The starting design is a 94-residue minibinder that lays its first and fourth helices against a mostly helical face of a bacterial nitrogen regulatory protein P-II.

Target sequence: MPKLVHIFHRFEFKEAVEAILDRQGIDSFVRLPMAEGRDKDGKHHGSQVFPGNMSLVQALVEDERVEDLLEELRRFKQSRPAHEHLRVAVVAVERTL

Starting design: SNGELAEEAKQRFLNFMNAELEFYRDDLIEAGMDEKKAKEIVKELKKLVKENPDDPELIDKVVELQAKNAPGVQFDGAILDIAKEMQEKFLQAQ

Predicted structure:
């Protein structure tokens, strides 16, 4: 049974996140641009004054690929301070088509 | 077609490099570099990438130029691994 992996990322990480998915053999995903949210640093909104759009990537990932994907995402998150606003959640899937 | 795949891979590589070099400019400023100097270094790095996307030694040359200009502010290995893989995909699609 695959896992549903959620990747919250800044818009500027688009190519890096897609490249990581490609490197891990994950060839399909959905990205929701312009997501809004809140974390310990406050609310994140796209605006003309403070441009900083969030995106959400959703991917169904084969269970055997999840740990390697998380490891590479963690390396990217830790590779510079600006990348630490990358968040990843793995959700069990009960049924899928 | 092969031509469309190669152009797409090239643009993804260039977009990735541009984004990471913009963040690198911020890293330089955070480390204490004068903003004008940081912009000049990053402009030079971007020029190297834009003018030589199909040079298989490009990423090594980027690191070499970075080390000359700002030896204390290095690209992380995770970033370099992605850069090399994306360039290899472009080169293979040609």
């Amino acid at each position: 049974m695959p896992k549903l992996v959620h990747i919250f990322h800044r818009f500027e990480f688009k190519e890096a996140v897609e490249a990581i998915l490609d490197r891990q053999g994950i060839d399909s995903f959905v990205r929701l641009p312009m997501a809004e949210g809140r974390d310990k640093d406050g609310k994140h909104h796209g605006s003309q004054v403070f441009p900083g759009n969030m995106s959400l990537v959703q991917a169904l990932v084969e269970d055997e690929r999840v740990e390697d994907l998380l490891e590479e995402l963690r390396r990217f998150k830790q590779s510079r301070p600006a990348h630490e606003h990358l968040r990843v959640a793995v959700v069990a899937v009960e049924r899928t088509l | 077609s092969n031509g469309e795949l190669a152009e797409e891979a090239k643009q993804r590589f260039l977009n990735f490099m541009n984004a990471e070099l913009e963040f690198y400019r911020d890293d330089l400023i955070e480390a204490g570099m004068d903003e004008k100097k940081a912009k000049e270094i990053v402009k030079e790095l971007k020029k190297l990438v834009k003018e030589n996307p199909d040079d298989p030694e490009l990423i090594d040359k980027v690191v070499e130029l970075q080390a000359k200009n700002a030896p204390g502010v290095q690209f992380d290995g995770a970033i370099l691994d992605i850069a090399k893989e994306m360039q290899e995909k472009f080169l293979q699609a040609q």

Helix 1 runs from target E15 toward the loop bearing target R80, while helix 4 covers target A19, I20 and F76, flanked by target R23 and R75. Residues not labelled "target" belong to the binder. Every structure and outcome here is computed, with nothing measured in a lab. Each step alters the best design so far, called the template.

R12 touches target E15 and forms salt bridges with target E18 and D22, while A78 rests on target R75. What do R12K and A78I do to binding?

Result: Predicted binding strengthens, and both replacements enter the template. K12 keeps only the contact with target E15, and I78 stays on target R75. Isoleucine's larger greasy surface may help, though neither replacement is tested alone.

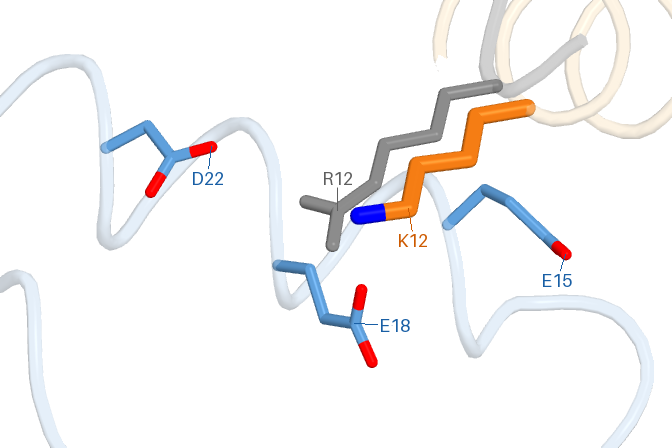
R12K beside target E15, E18 and D22, with the old side chain gray, the new one orange and target residues blue. These views use one predicted model apiece and draw its polar contacts as dashes; only those that persist from model to model count as bonds in the text.

F23 nestles among target R10, E12, F13, R80 and A82, and D81 pairs with target R23 and R75. Would F23L with D81S hold more firmly?

Result: No, the predicted hold is far weaker, with no reliable placement of the binder. Losing the acid between two arginines could be responsible, but this pair cannot settle it.

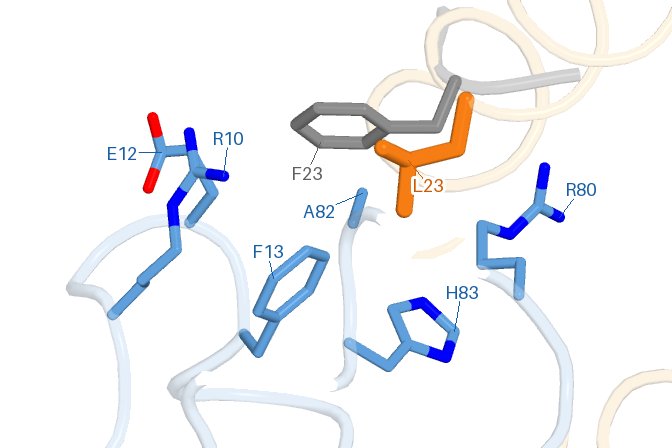
F23L, overlaid on the template's pose, near target F13, R80 and A82.

F23 sits in that same niche, and I82 touches target I20. Is binding preserved, improved or reduced by F23W and I82E?

Result: Greatly reduced in the prediction, which finds no convincing arrangement. Tryptophan may be too bulky, or glutamate may bring charge into a greasy patch.

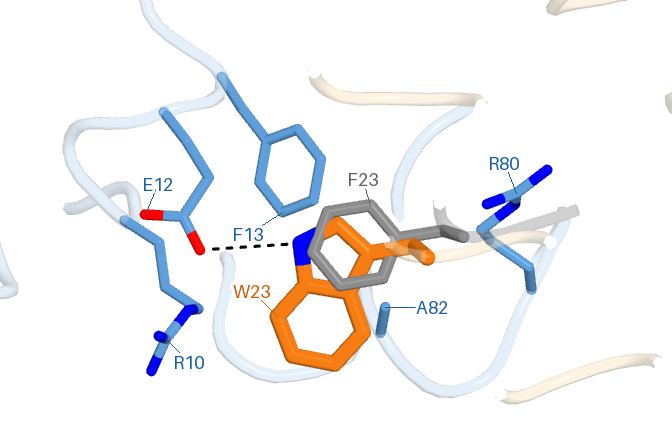
F23W among target R10, E12, F13, R80 and A82.

E20 makes a salt bridge and a backbone hydrogen bond with target R80, plus a hydrogen bond to target H83. I78 lies on target R75. Any benefit from E20D and I78S?

Result: None, the pair is a predicted liability. D20 keeps the salt bridge but loses both hydrogen bonds, perhaps for lack of reach. S78 still meets target R75, with less hydrophobic surface.

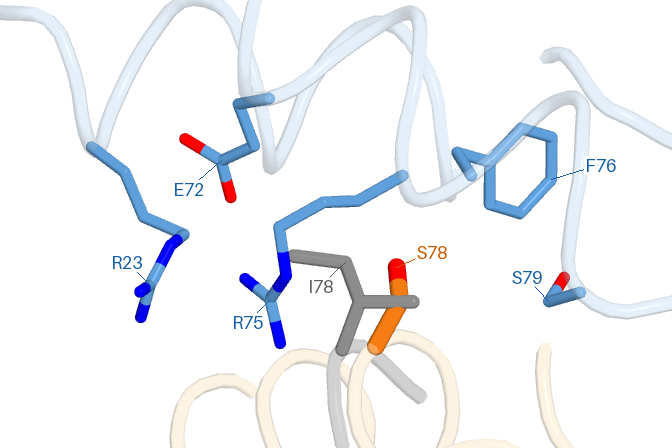
I78S near target E72, R75 and F76.

I29 has no lasting target contact, while E85 leans on target R23 and pairs with its charge. What follows from I29V and E85D?

Result: Modelled binding strengthens, and both are carried forward. V29 stays clear of the target, D85 only grazes target R23, and I78 gains target E72. These contacts do not readily explain the improvement.

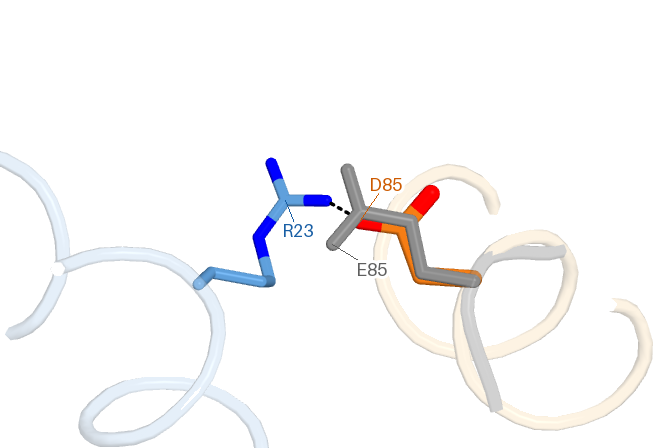
E85D beside target R23.

A19 just brushes target E12, as Y24 does target R80. Would A19V and Y24E give a firmer grip?

Result: Yes, a firmer one is predicted, and both join the template. V19 fits against target E12 and F13, and E24 forms a salt bridge with target R80. Valine plausibly fills a gap, while glutamate joins E20 and D27 around the arginine. Either or both could matter.

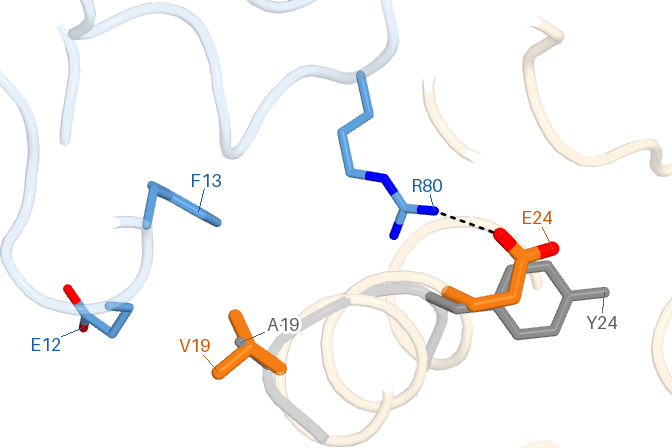
A19V and Y24E with target E12, F13 and R80.

V19 now covers target E12 and F13, and E24 pairs with target R80. Do V19D and E24W preserve, improve or reduce binding?

Result: Computed binding is sharply reduced. D19 loses target F13 and puts an acid beside target E12, inviting repulsion, while W24 gives up the salt bridge. The hydrogen bonds from E20 and F23 to target R80, and from E20 to target H83, also vanish.

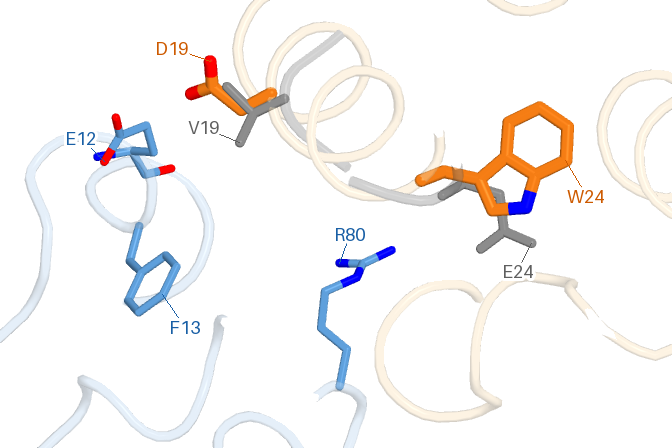
V19D and E24W with target E12, F13 and R80.

F16 rests on target A16, and F75, in a loop, skims target R80. Is anything gained by F16I and F75L?

Result: No, they carry a large predicted cost. I16 touches target E15 and A16, and L75 still skims target R80, but the same hydrogen bonds from E20 and F23 disappear. Isoleucine branches close to the backbone and may shift helix 1, or the loop may miss its ring.

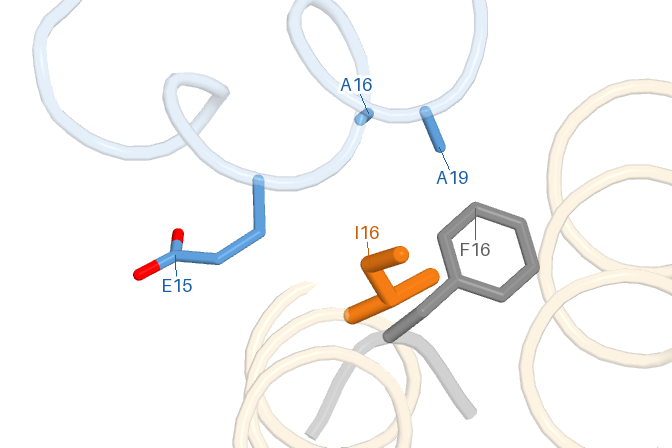
F16I near target E15, A16 and A19.

V19 contacts target E12 and F13, while E30 has no regular partner on the target. How do V19I and E30Q affect binding?

Result: Predicted binding is about unchanged, so the template stays. I19 keeps both contacts and Q30 hardly reaches target P81. Position 19 seems to have room for one more carbon.

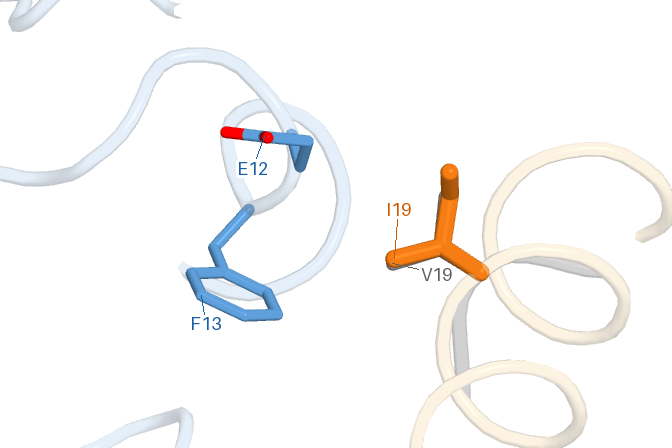
V19I against target E12 and F13.

D27 lies against target R80 in a salt bridge, and D81 pairs with target R75. Would D27I and D81E tighten the hold?

Result: No, the modelled hold is about as firm as before. I27 merely brushes target R80 and P81, while E81 bridges target R23 and R75. Either the bridge from 27 is dispensable, with two other acids on target R80, or E81 compensates.

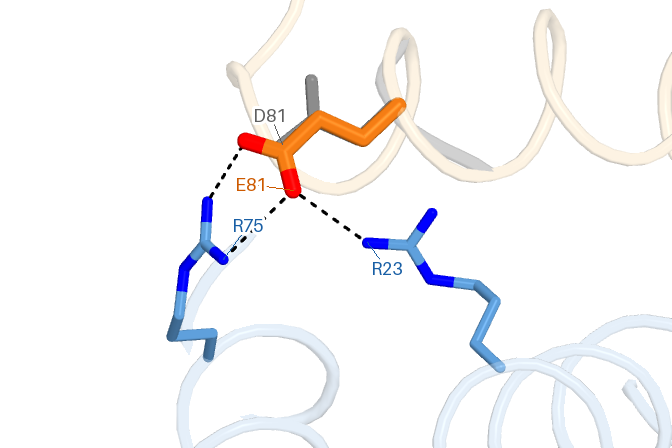
D81E with target R23 and R75.

I82 packs against target I20 and F76, and D85 now rests on target R23. Is binding kept, raised or lowered by I82Y and D85T?

Result: It is predicted to fall steeply. Y82 touches target A19, I20 and R23 and hydrogen-bonds to target R23 and E72, while T85 scarcely meets target R23. However, I78 loses target E72 and D81 loses its bridge to target R75, suggesting that the ring displaces helix 4.

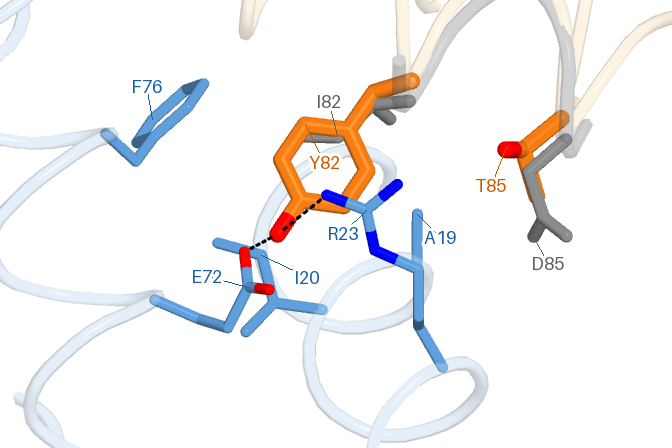
I82Y and D85T near target I20, R23, E72 and F76.

E20 bonds with target R80 and H83, and F23 lies on target F13, R80 and A82. Any advantage in E20M and F23Y?

Result: No predicted benefit, and no harm. M20 keeps the backbone hydrogen bond and packs against target F13, F76 and H83, which may offset the lost charge. Y23 retains the ring's packing and adds hydrogen bonds to target R10 and E12.

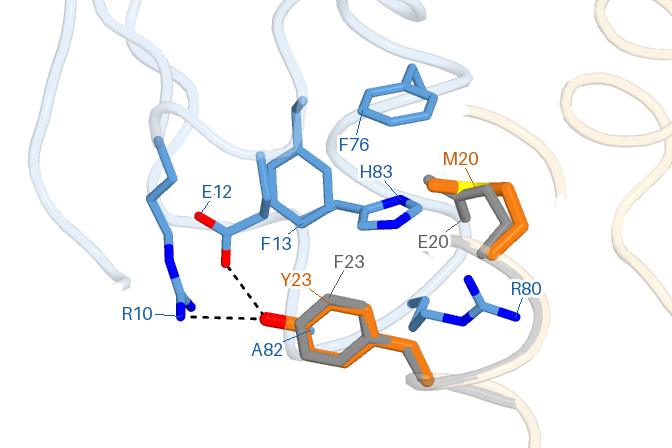
E20M and F23Y among target R10, E12, F13, R80 and H83.

V19 sits on target E12 and F13, and I82 on target I20 and F76. What is the consequence of V19M and I82Y?

Result: Computed binding becomes much weaker. M19 loses target F13. Y82 hydrogen-bonds to target E72, but I78 parts from target E72 and F76, and D81 again loses target R75. The repeat casts suspicion on tyrosine's bulk, although methionine may contribute.

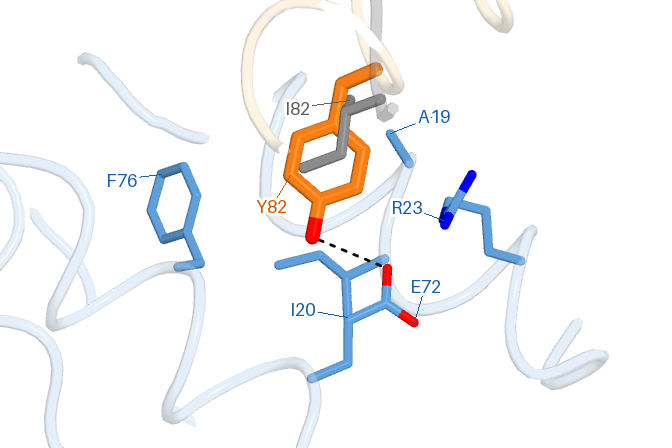
I82Y among target I20, R23, E72 and F76.

E22 makes no persistent target contact, and M86 covers target A19. Would the binder cling more firmly with E22N and M86L?

Result: No, about as firmly in the prediction. N22 remains out of contact and L86 still covers target A19, so either hydrophobic side chain appears adequate.

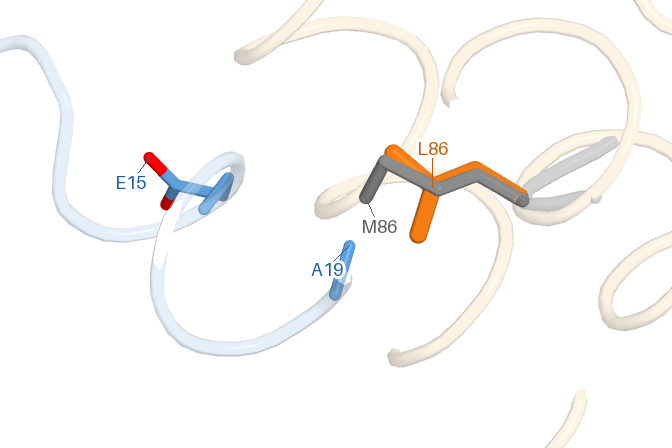
M86L near target E15 and A19.

I78 spans target E72, R75 and F76, and D81 pairs with target R75. Is binding preserved, improved or reduced after I78E and D81W?

Result: Predicted binding is severely reduced, and no dependable pose emerges. Glutamate could be repelled by target E72, while tryptophan replaces a salt bridge with bulk.

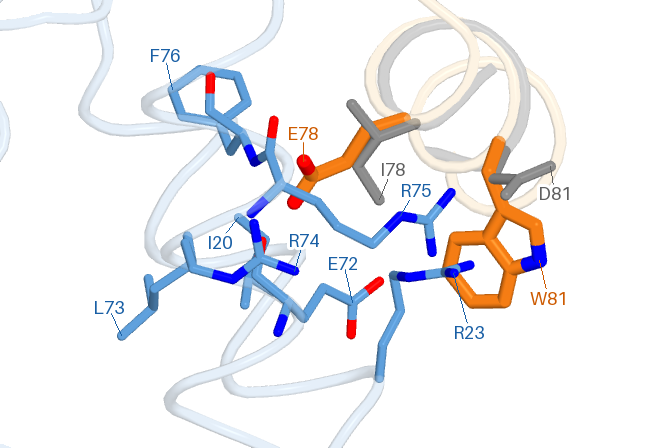
I78E and D81W, overlaid on the template's pose, near target R23, E72, R75 and F76.

F23 packs against target F13, R80 and A82, while F75 grazes target R80. Do F23L and F75Y bring any benefit?

Result: Neither benefit nor harm is predicted. L23 keeps those contacts and the backbone hydrogen bond to target R80, and Y75 remains peripheral. This points to D81S as the trouble in the earlier F23L step, though the template has since changed.

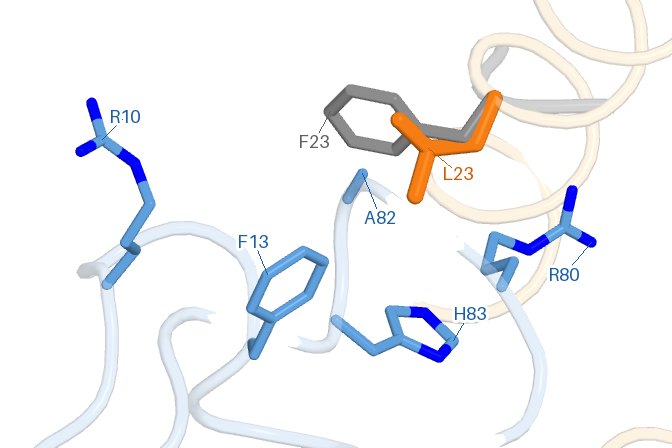
F23L among target F13, R80 and A82.

F16 touches target A16, and F23 occupies its niche by target F13, R80 and A82. What effect do F16L and F23Y have?

Result: Essentially none on modelled binding. L16 touches target E15 and A16, and Y23 again hydrogen-bonds to target R10 and E12. Unlike the F16I variant, this one keeps the hydrogen bonds to target R80 and H83, perhaps because leucine branches farther from the backbone.

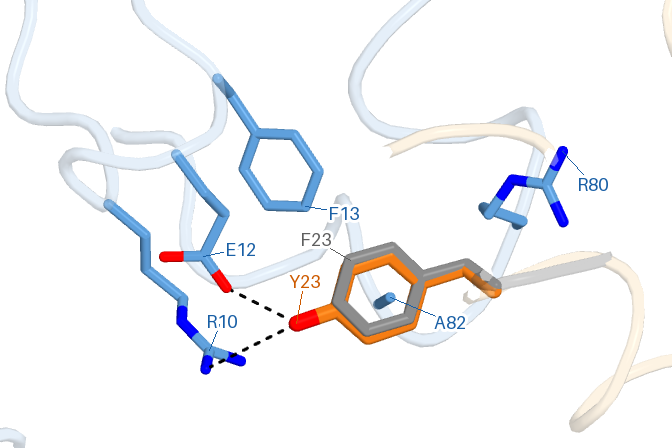
F23Y among target R10, E12, F13, R80 and A82.

The best design is the template carrying R12K, A19V, Y24E, I29V, A78I and E85D. It is predicted to bind far better than the start, with a confidently modelled interface.

Final design: SNGELAEEAKQKFLNFMNVELEFERDDLVEAGMDEKKAKEIVKELKKLVKENPDDPELIDKVVELQAKNAPGVQFDGIILDIAKDMQEKFLQAQ

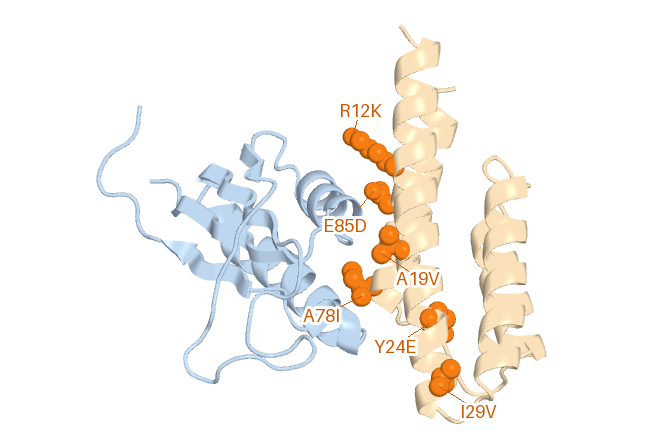
The whole final complex, with the target pale blue, the binder pale orange and side chains that differ from the start as orange spheres.

For this target, the predictions favor well-fitted hydrophobic side chains bordered by acids that meet its arginines. On helix 1, that means phenylalanine or leucine at 16, valine or isoleucine at 19, and phenylalanine, tyrosine or leucine at 23. Around target R80, they favor glutamate at 24 and a long side chain, glutamate or methionine, at 20. The acid at 27 seems more negotiable.

On helix 4, they favor isoleucine at 78 and 82 over target F76, an acid at 81 facing target R75, and methionine or leucine at 86.

Since replacements came in pairs, the warnings are inferences: avoid acids at 19, 78 and 82, tryptophan at 23 or 24, tyrosine at 82, isoleucine at 16, and shortening 20 or 78. Above all, be wary of new contacts that cost the hydrogen bonds to target R80 or the salt bridge to target R75.